# Nanobody edits against a Haloferax halobacterial output domain-containing protein

Target, the halobacterial output domain-containing protein from Haloferax: MPAEKVPLSIAVVEAVADAQRLDPLNLPAPLTDAVDPDALDALFRNGTGHVSFDYCGNKVTAGADGSVEVTPLKEV

Starting nanobody, numbered sequentially like the target: EVQLVESGGGLVQAGGSLRLFCAASGFTFSSYRMAWLRQAPGKRREWVALISKKGYAYYADSVKDRFTISRDNAKNTVSLQMNSLKPEDTAIYFCARILGNRPDLWGQGTQVTVSS

Predicted starting complex, target first:
């Protein structure tokens, strides 16, 4: 299929905003504080895999299939 | 039964405006992010705009400040207002339901042609 995806960086911001019940504009930090959004958008060309990073108090896991999972970070 | 139907395309002169509409049926519309994508002749399909469940909008750099995506969850519709149109905006425009960062449902598309 042709490249018919929306940017993964947007999917991440949206998933984190949903998890925190916030408007994306009201997130405490921009995504660029955690990862390079352009690198994230280009990361999974036609392969498999996933990437995990911390953002806005959550562990974010984004997959090559376009999935985004958001789990709150626990206090140790 | 589950479908998206685009409308509102047509021929317009450069600098003009056009409004596209997308009617959704057969699913819980308010539970999904929605997007517009476009495909120019000989090019790959590219995303244009995305709107969150709550109505927050995102745009490709090429259309930012010229296009406005909106949704009406009561009417199950998504709209794309296109202003200051350029010949490079000529494409078939597709409405899409988004899961993660990928379309999982889209319509047949509507043609937009911008003449100089």
């Amino acid at each position: 299929m042709p490249a018919e995806k929306v940017p993964l960086s947007i999917a991440v911001v949206e998933a984190v905003a949903d998890a925190q019940r916030l408007d994306p504009l009201n997130l405490p930090a921009p995504l660029t504080d955690a990862v390079d959004p352009d690198a994230l958008d280009a990361l999974f060309r036609n392969g498999t895999g996933h990437v995990s990073f911390d953002y806005c108090g959550n562990k974010v896991t984004a997959g090559a299939d376009g999935s985004v999972e958001v789990t709150p970070l626990k206090e140790v | 039964e589950v479908q998206l139907v685009e409308s509102g395309g047509g021929l317009v002169q450069a600098g003009g405006s056009l409004r596209l509409f997308c009617a959704a049926s057969g699913f819980t519309f308010s539970s999904y992010r929605m997007a517009w994508l476009r495909q120019a002749p000989g090019k790959r399909r590219e995303w244009v705009a995305l709107i969150s469940k709550k109505g927050y909008a995102y745009y490709a750099d090429s259309v930012k400040d010229r296009f406005t995506i909106s949704r009406d969850n009561a009417k199950n519709t998504v709209s794309l207002q296109m202003n200051s149109l350029k010949p490079e905006d000529t494409a078939i425009y597709f409405c899409a339901r988004i899961l993660g960062n990928r379309p999982d449902l889209w319509g047949q598309g509507t043609q937009v042609t911008v003449s100089s």

Every structure and outcome here was computed, and none rests on a binding measurement.

## S52G

The binder's S52, in CDR2, only grazed target E14. Replacing it with glycine was predicted to stabilize the complex, and the edit was kept. G52 also grazed E14, while binder L50 gained packing on target I10. Removing the side chain may have let this strand settle against the target helix.

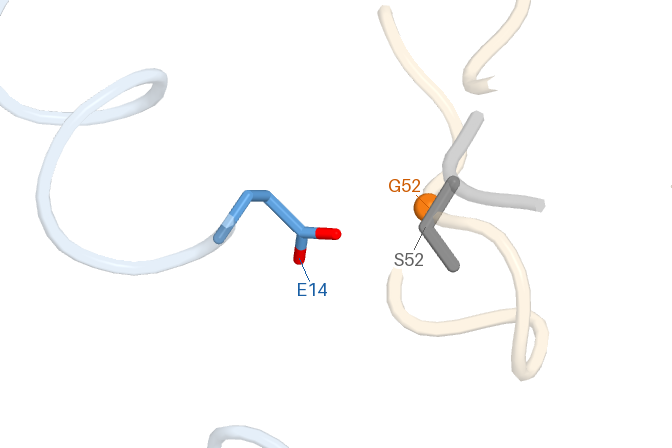
S52G beside target E14, with the old side chain gray, the new one orange and target residues blue. Throughout, dashed lines are the polar contacts of just the one model drawn; the text counts only contacts that most of the models share.

## L50R/Y58T/N101S

In CDR2, L50 packed on target V6 and I10, while Y58 packed on I10 and E14 and hydrogen-bonded to E14. In CDR3, N101 touched target V6 and L8 and made backbone hydrogen bonds with V6 and G66. The variant ranked far lower than the best design so far. No reliable binding mode emerged, and the loss could not be assigned to one edit.

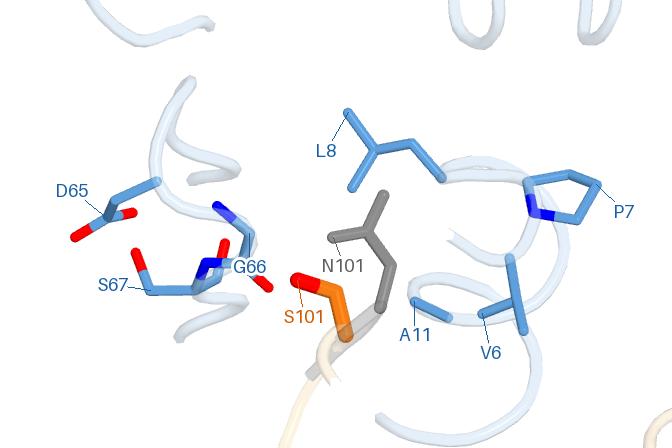
N101S laid onto the earlier design's pose, near target V6, L8 and G66.

## L50E

This edit put an acid in place of the leucine resting on target V6 and I10. The ranking hardly moved, and L50 stayed. E50 touched I10 but not V6. Binder R33 gained target A11 but lost its salt bridges to E14 and D18 and its hydrogen bond to the E14 backbone. The contacts did not explain why these losses cost so little.

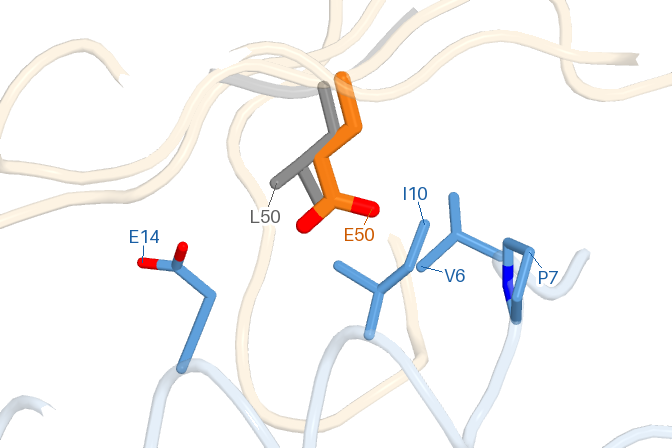
L50E with target V6, P7, I10 and E14.

## Y58W

Binder Y58, which lay on target I10 and hydrogen-bonded to E14, became tryptophan. The edit was predicted to destabilize the complex severely, leaving no dependable pose. The larger ring probably could not reproduce tyrosine's fit or place a hydrogen-bond donor where the hydroxyl had been.

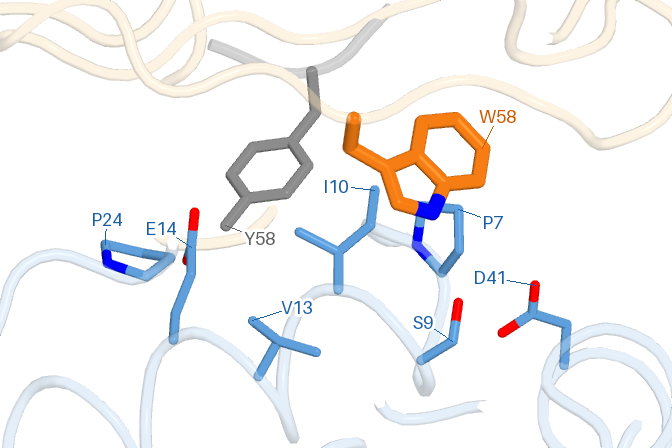
Y58W among target I10, V13, E14 and P24.

## K53R/K54R/N101W

Binder K53 formed a salt bridge with target D18, K54 touched L22, and N101 lay against V6 and L8. This variant ranked higher and became the best design so far.

R53 kept the D18 bridge, and R54 packed on target R21. W101 retained the backbone bonds to target V6 and G66, added a hydrogen bond to the G63 backbone, and packed on K5, L8, F44, A64, G66 and V68. Binder R33 lost its salt bridge and hydrogen bond to target E14. Filling a largely nonpolar pocket with tryptophan was a plausible source of the gain, though no variant separated it from the arginine edits.

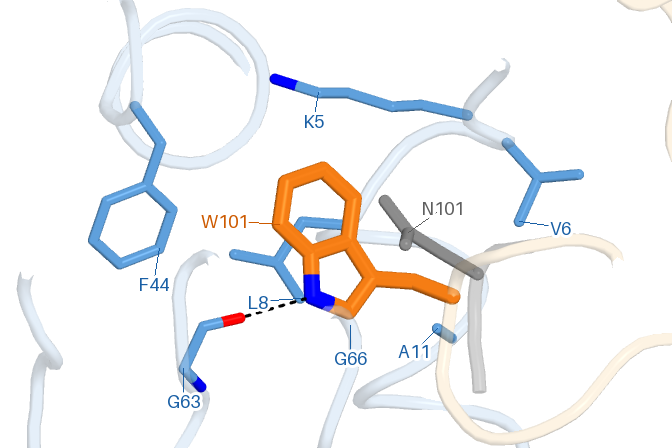
N101W with target K5, V6, L8, F44, G63 and G66.

## Y58F

This edit removed only the hydroxyl from binder Y58, the ring that packed on target I10 and hydrogen-bonded to E14. Predicted stability fell sharply. F58 still packed on I10 and E14 and also reached V13 and P24, but the hydrogen bond was gone. Binder R33 regained its bridge to target E14, while L50 lost I10. Extra packing apparently could not replace a well-placed donor to the glutamate.

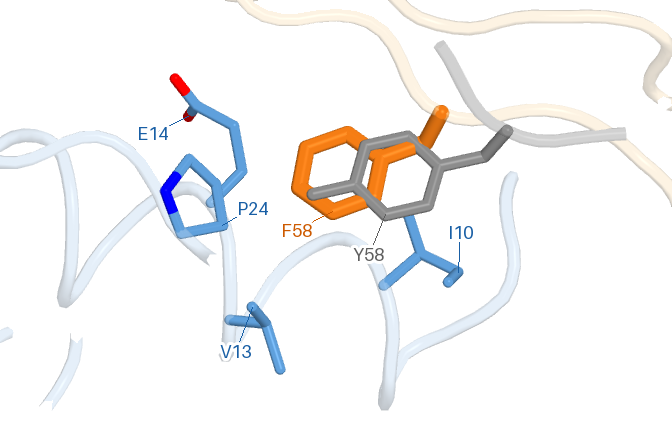
Y58F with target I10, V13, E14 and P24.

## R53I/Y58D/R102F

Binder R53 paired with target D18, Y58 hydrogen-bonded to E14, and R102 packed on K5, D65 and G66. With all three replaced, the design ranked far lower and could not be placed with confidence. Removing two positive charges and adding an acid near E14 probably suited this acidic surface poorly, although losing Y58 might have been enough.

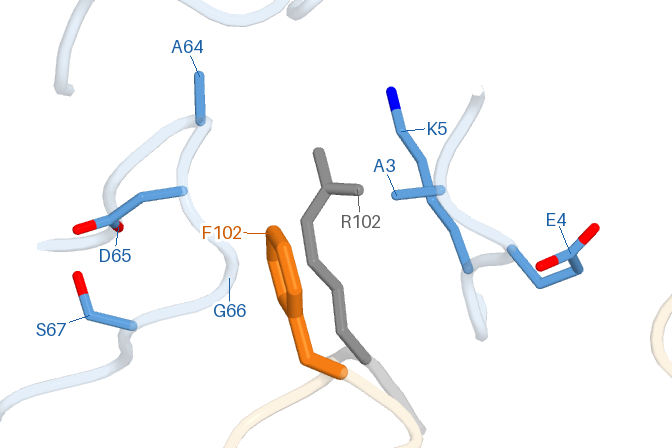
R102F laid onto the earlier design's pose, near target K5, D65 and G66.

## R33Y/G100W/W101H

R33, in CDR1, packed on target E14 and formed a salt bridge with D18. Binder G100 skimmed target A11, G66 and V68, and W101 filled the pocket by L8 and F44. The combination was predicted to destabilize the complex greatly, and its pose was uncertain. The lost charge, added bulk at 100 and smaller ring at 101 could each have contributed.

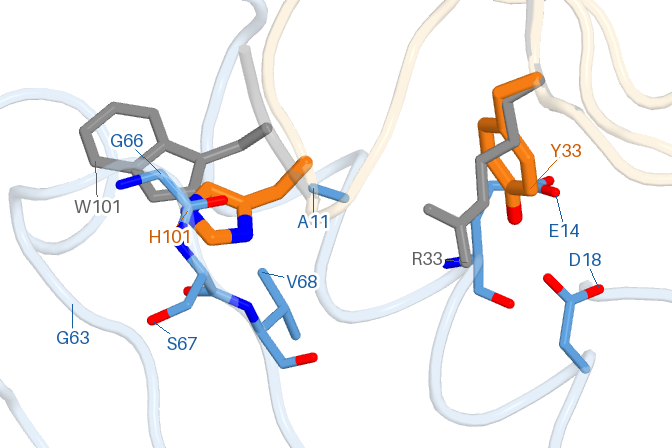
W101H and R33Y laid onto the earlier design's pose, with target A11, E14, D18, G66 and V68.

## L99Y/G100L

Both CDR3 residues were peripheral: L99 brushed target G66, and G100 brushed A11, G66 and V68. Enlarging them lowered the ranking. Neither new side chain made lasting contact with the target. Binder W101 traded target K5 for A11, and R53 and R54 lost packing on D18 and R21. The edits may have reshaped the loop, perhaps because its turn favored glycine.

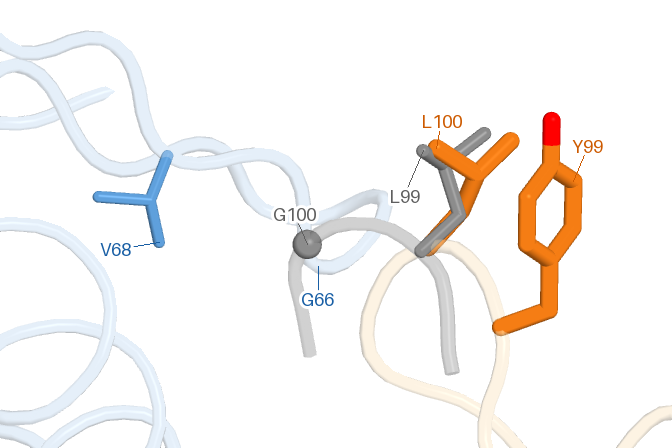
G100L and L99Y near target G66 and V68.

## G52S

Binder G52, in faint contact with target E14, was returned to serine. The reversal was predicted to destabilize the complex. S52 barely reached E14, and binder L50 lost its packing on target I10. Binder R54 left target R21 and hydrogen-bonded to the L22 backbone. This mirrored S52G, supporting the idea that glycine helped by letting its neighbors fit.

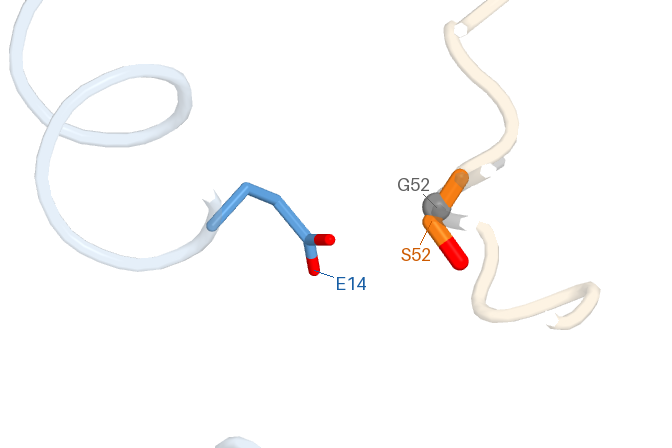
G52S beside target E14.

## R54L/Y58F/W101L

Binder R54 rested on target R21, Y58 hydrogen-bonded to E14, and W101 occupied the pocket lined by L8, F44 and V68. The variant ranked far below the best design so far, with no trustworthy pose. Because Y58F alone had already caused a large drop, the result said little about either leucine.

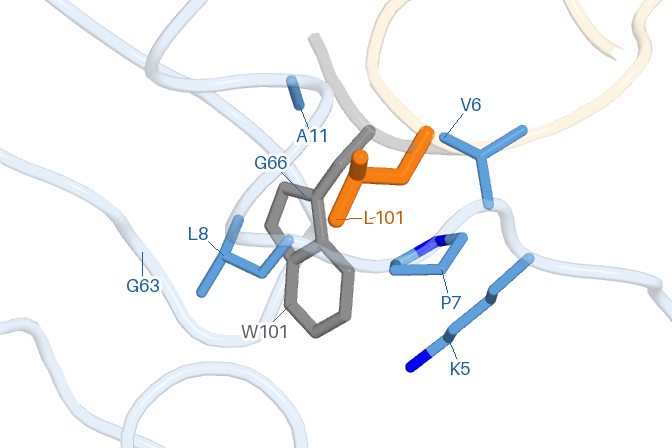
W101L with target K5, V6, L8 and G66.

## Y56F/P103A

Y56, in CDR2, packed on target P24 and L25, and P103, in CDR3, packed on E4. The pair of edits was predicted to stabilize the complex, and both were carried forward. F56 kept the same partners, suggesting that this nonpolar patch needed no hydroxyl. A103 still packed on E4 and added a backbone-to-backbone hydrogen bond with it. Alanine has the backbone NH that proline lacks, which may explain the gain, but neither edit was tried alone.

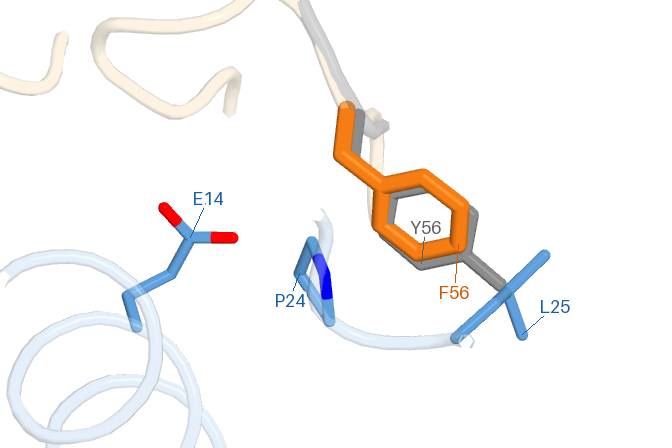
Y56F with target E14, P24 and L25.

## R33N/F56L/G100Y

Binder R33 bridged to target D18, F56 covered P24 and L25, and G100 lightly touched A11, G66 and V68. A steep fall in rank followed these edits, and no convincing pose was found. As with R33Y/G100W/W101H, the loss of R33 coincided with bulk at 100, so neither could be singled out, nor could the smaller side chain at 56.

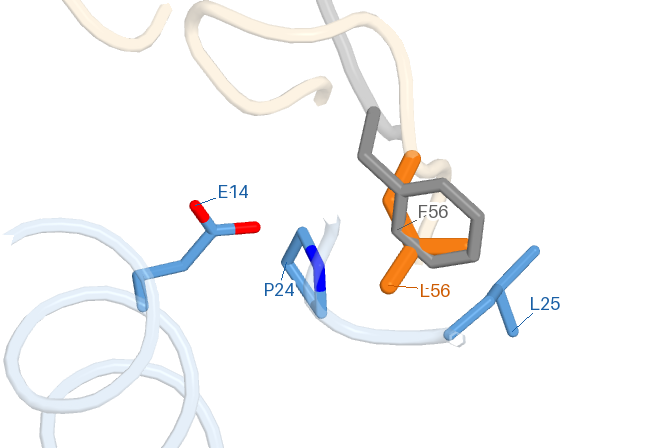
F56L with target E14, P24 and L25.

## G52Y/Y58N/R102P

Binder G52 lay just within reach of target E14, Y58 hydrogen-bonded to it, and R102 touched G66 and hydrogen-bonded to the D65 backbone. The edits were predicted to destabilize the complex heavily, and the binding mode was unresolved. Tyrosine probably crowded a site where even serine was disfavored, asparagine lacked the ring and reach of Y58, and proline may have distorted CDR3.

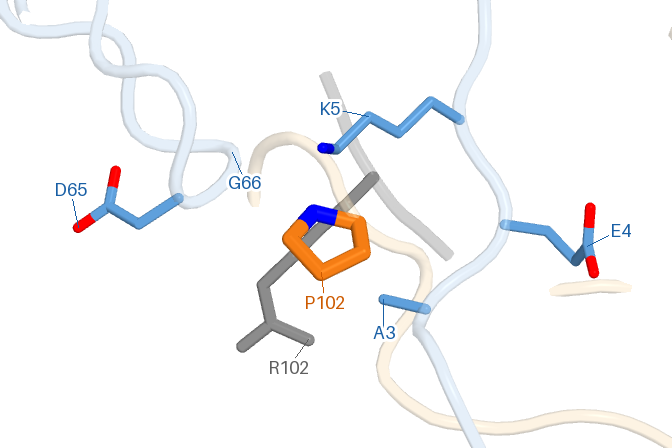
R102P laid onto the earlier design's pose, near target K5, D65 and G66.

## F56W/Y58F/A103F

Binder F56 packed on target P24 and L25, Y58 on I10 and E14, and A103 on E4. This variant ranked much lower. W56 shifted onto target L22, D23 and P24, and F103 spread over A3 through V6 while keeping the backbone bond to E4. F58 again lacked the E14 hydrogen bond, which may have accounted for much of the drop. Binder L37, W47 and L50 also lost packing on target E4, V6 and I10, respectively.

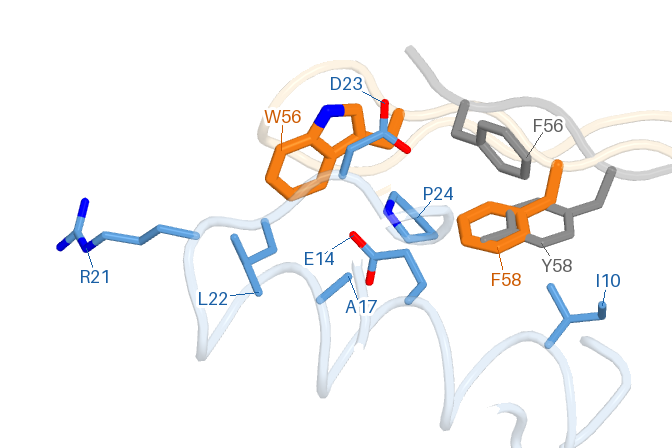
Y58F and F56W with target I10, E14, L22, D23 and P24.

## A103F

Here the only edit was at binder A103, which packed on target E4 and shared a backbone hydrogen bond with it. Phenylalanine was predicted to destabilize the complex. F103 touched target E4, K5 and V6, but the backbone bond was absent this time, and binder W47 and L50 both lost V6. The ring seemed to displace existing packing around that valine.

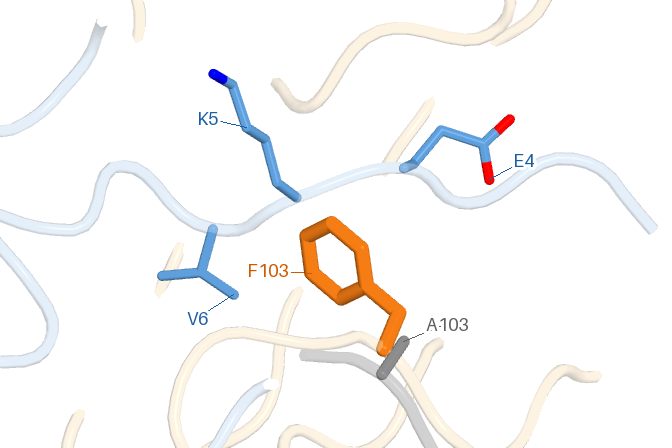
A103F with target E4, K5 and V6.

## The best design

The overall best carried S52G/K53R/K54R/Y56F/N101W/P103A. It ranked far higher than the starting nanobody, and its interface was predicted with confidence.

Final sequence: EVQLVESGGGLVQAGGSLRLFCAASGFTFSSYRMAWLRQAPGKRREWVALIGRRGFAYYADSVKDRFTISRDNAKNTVSLQMNSLKPEDTAIYFCARILGWRADLWGQGTQVTVSS

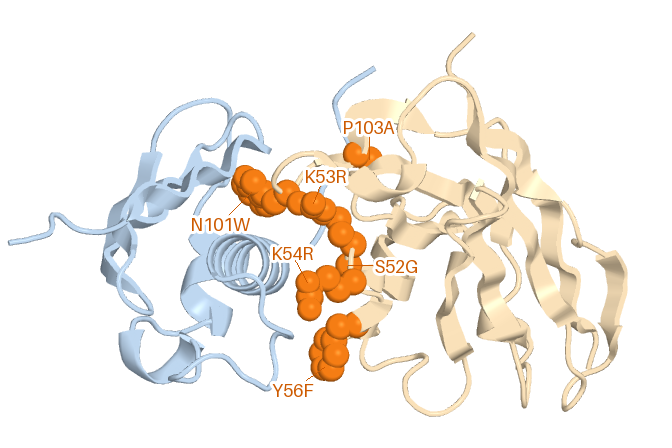
The final complex, with the target pale blue, the binder pale orange and side chains that differ from the start as orange spheres.

## What the predictions favored

The clearest preference was for tyrosine at binder position 58, with its ring on target I10 and its hydroxyl available to E14. Every variant that replaced it ranked far lower, including the single edits to phenylalanine and tryptophan. Glycine was preferred to serine at 52, in both directions of the swap.

In CDR3, the best design placed W101 in the target pocket formed by L8, F44 and V68. Backbone hydrogen bonds joined it to target V6 and G66 and joined binder A103 to target E4. Binder F56 covered the nonpolar target residues P24 and L25. These three side chains all arrived in combined edits, so their individual benefits remained inferences.

Positive side chains faced the target's acids: binder R33 and R53 paired with D18, R54 with D23, and framework R45 with E4. Binder W47, L50 and I98 supplied nonpolar packing around target V6, though position 50 tolerated glutamate.

The predictions argued against losing the Y58 hydroxyl, adding a side chain at 52, placing a bulky ring at 103 and, less certainly, enlarging 99 and 100. Extra contacts did not pay when they came at the expense of existing hydrogen bonds and packing.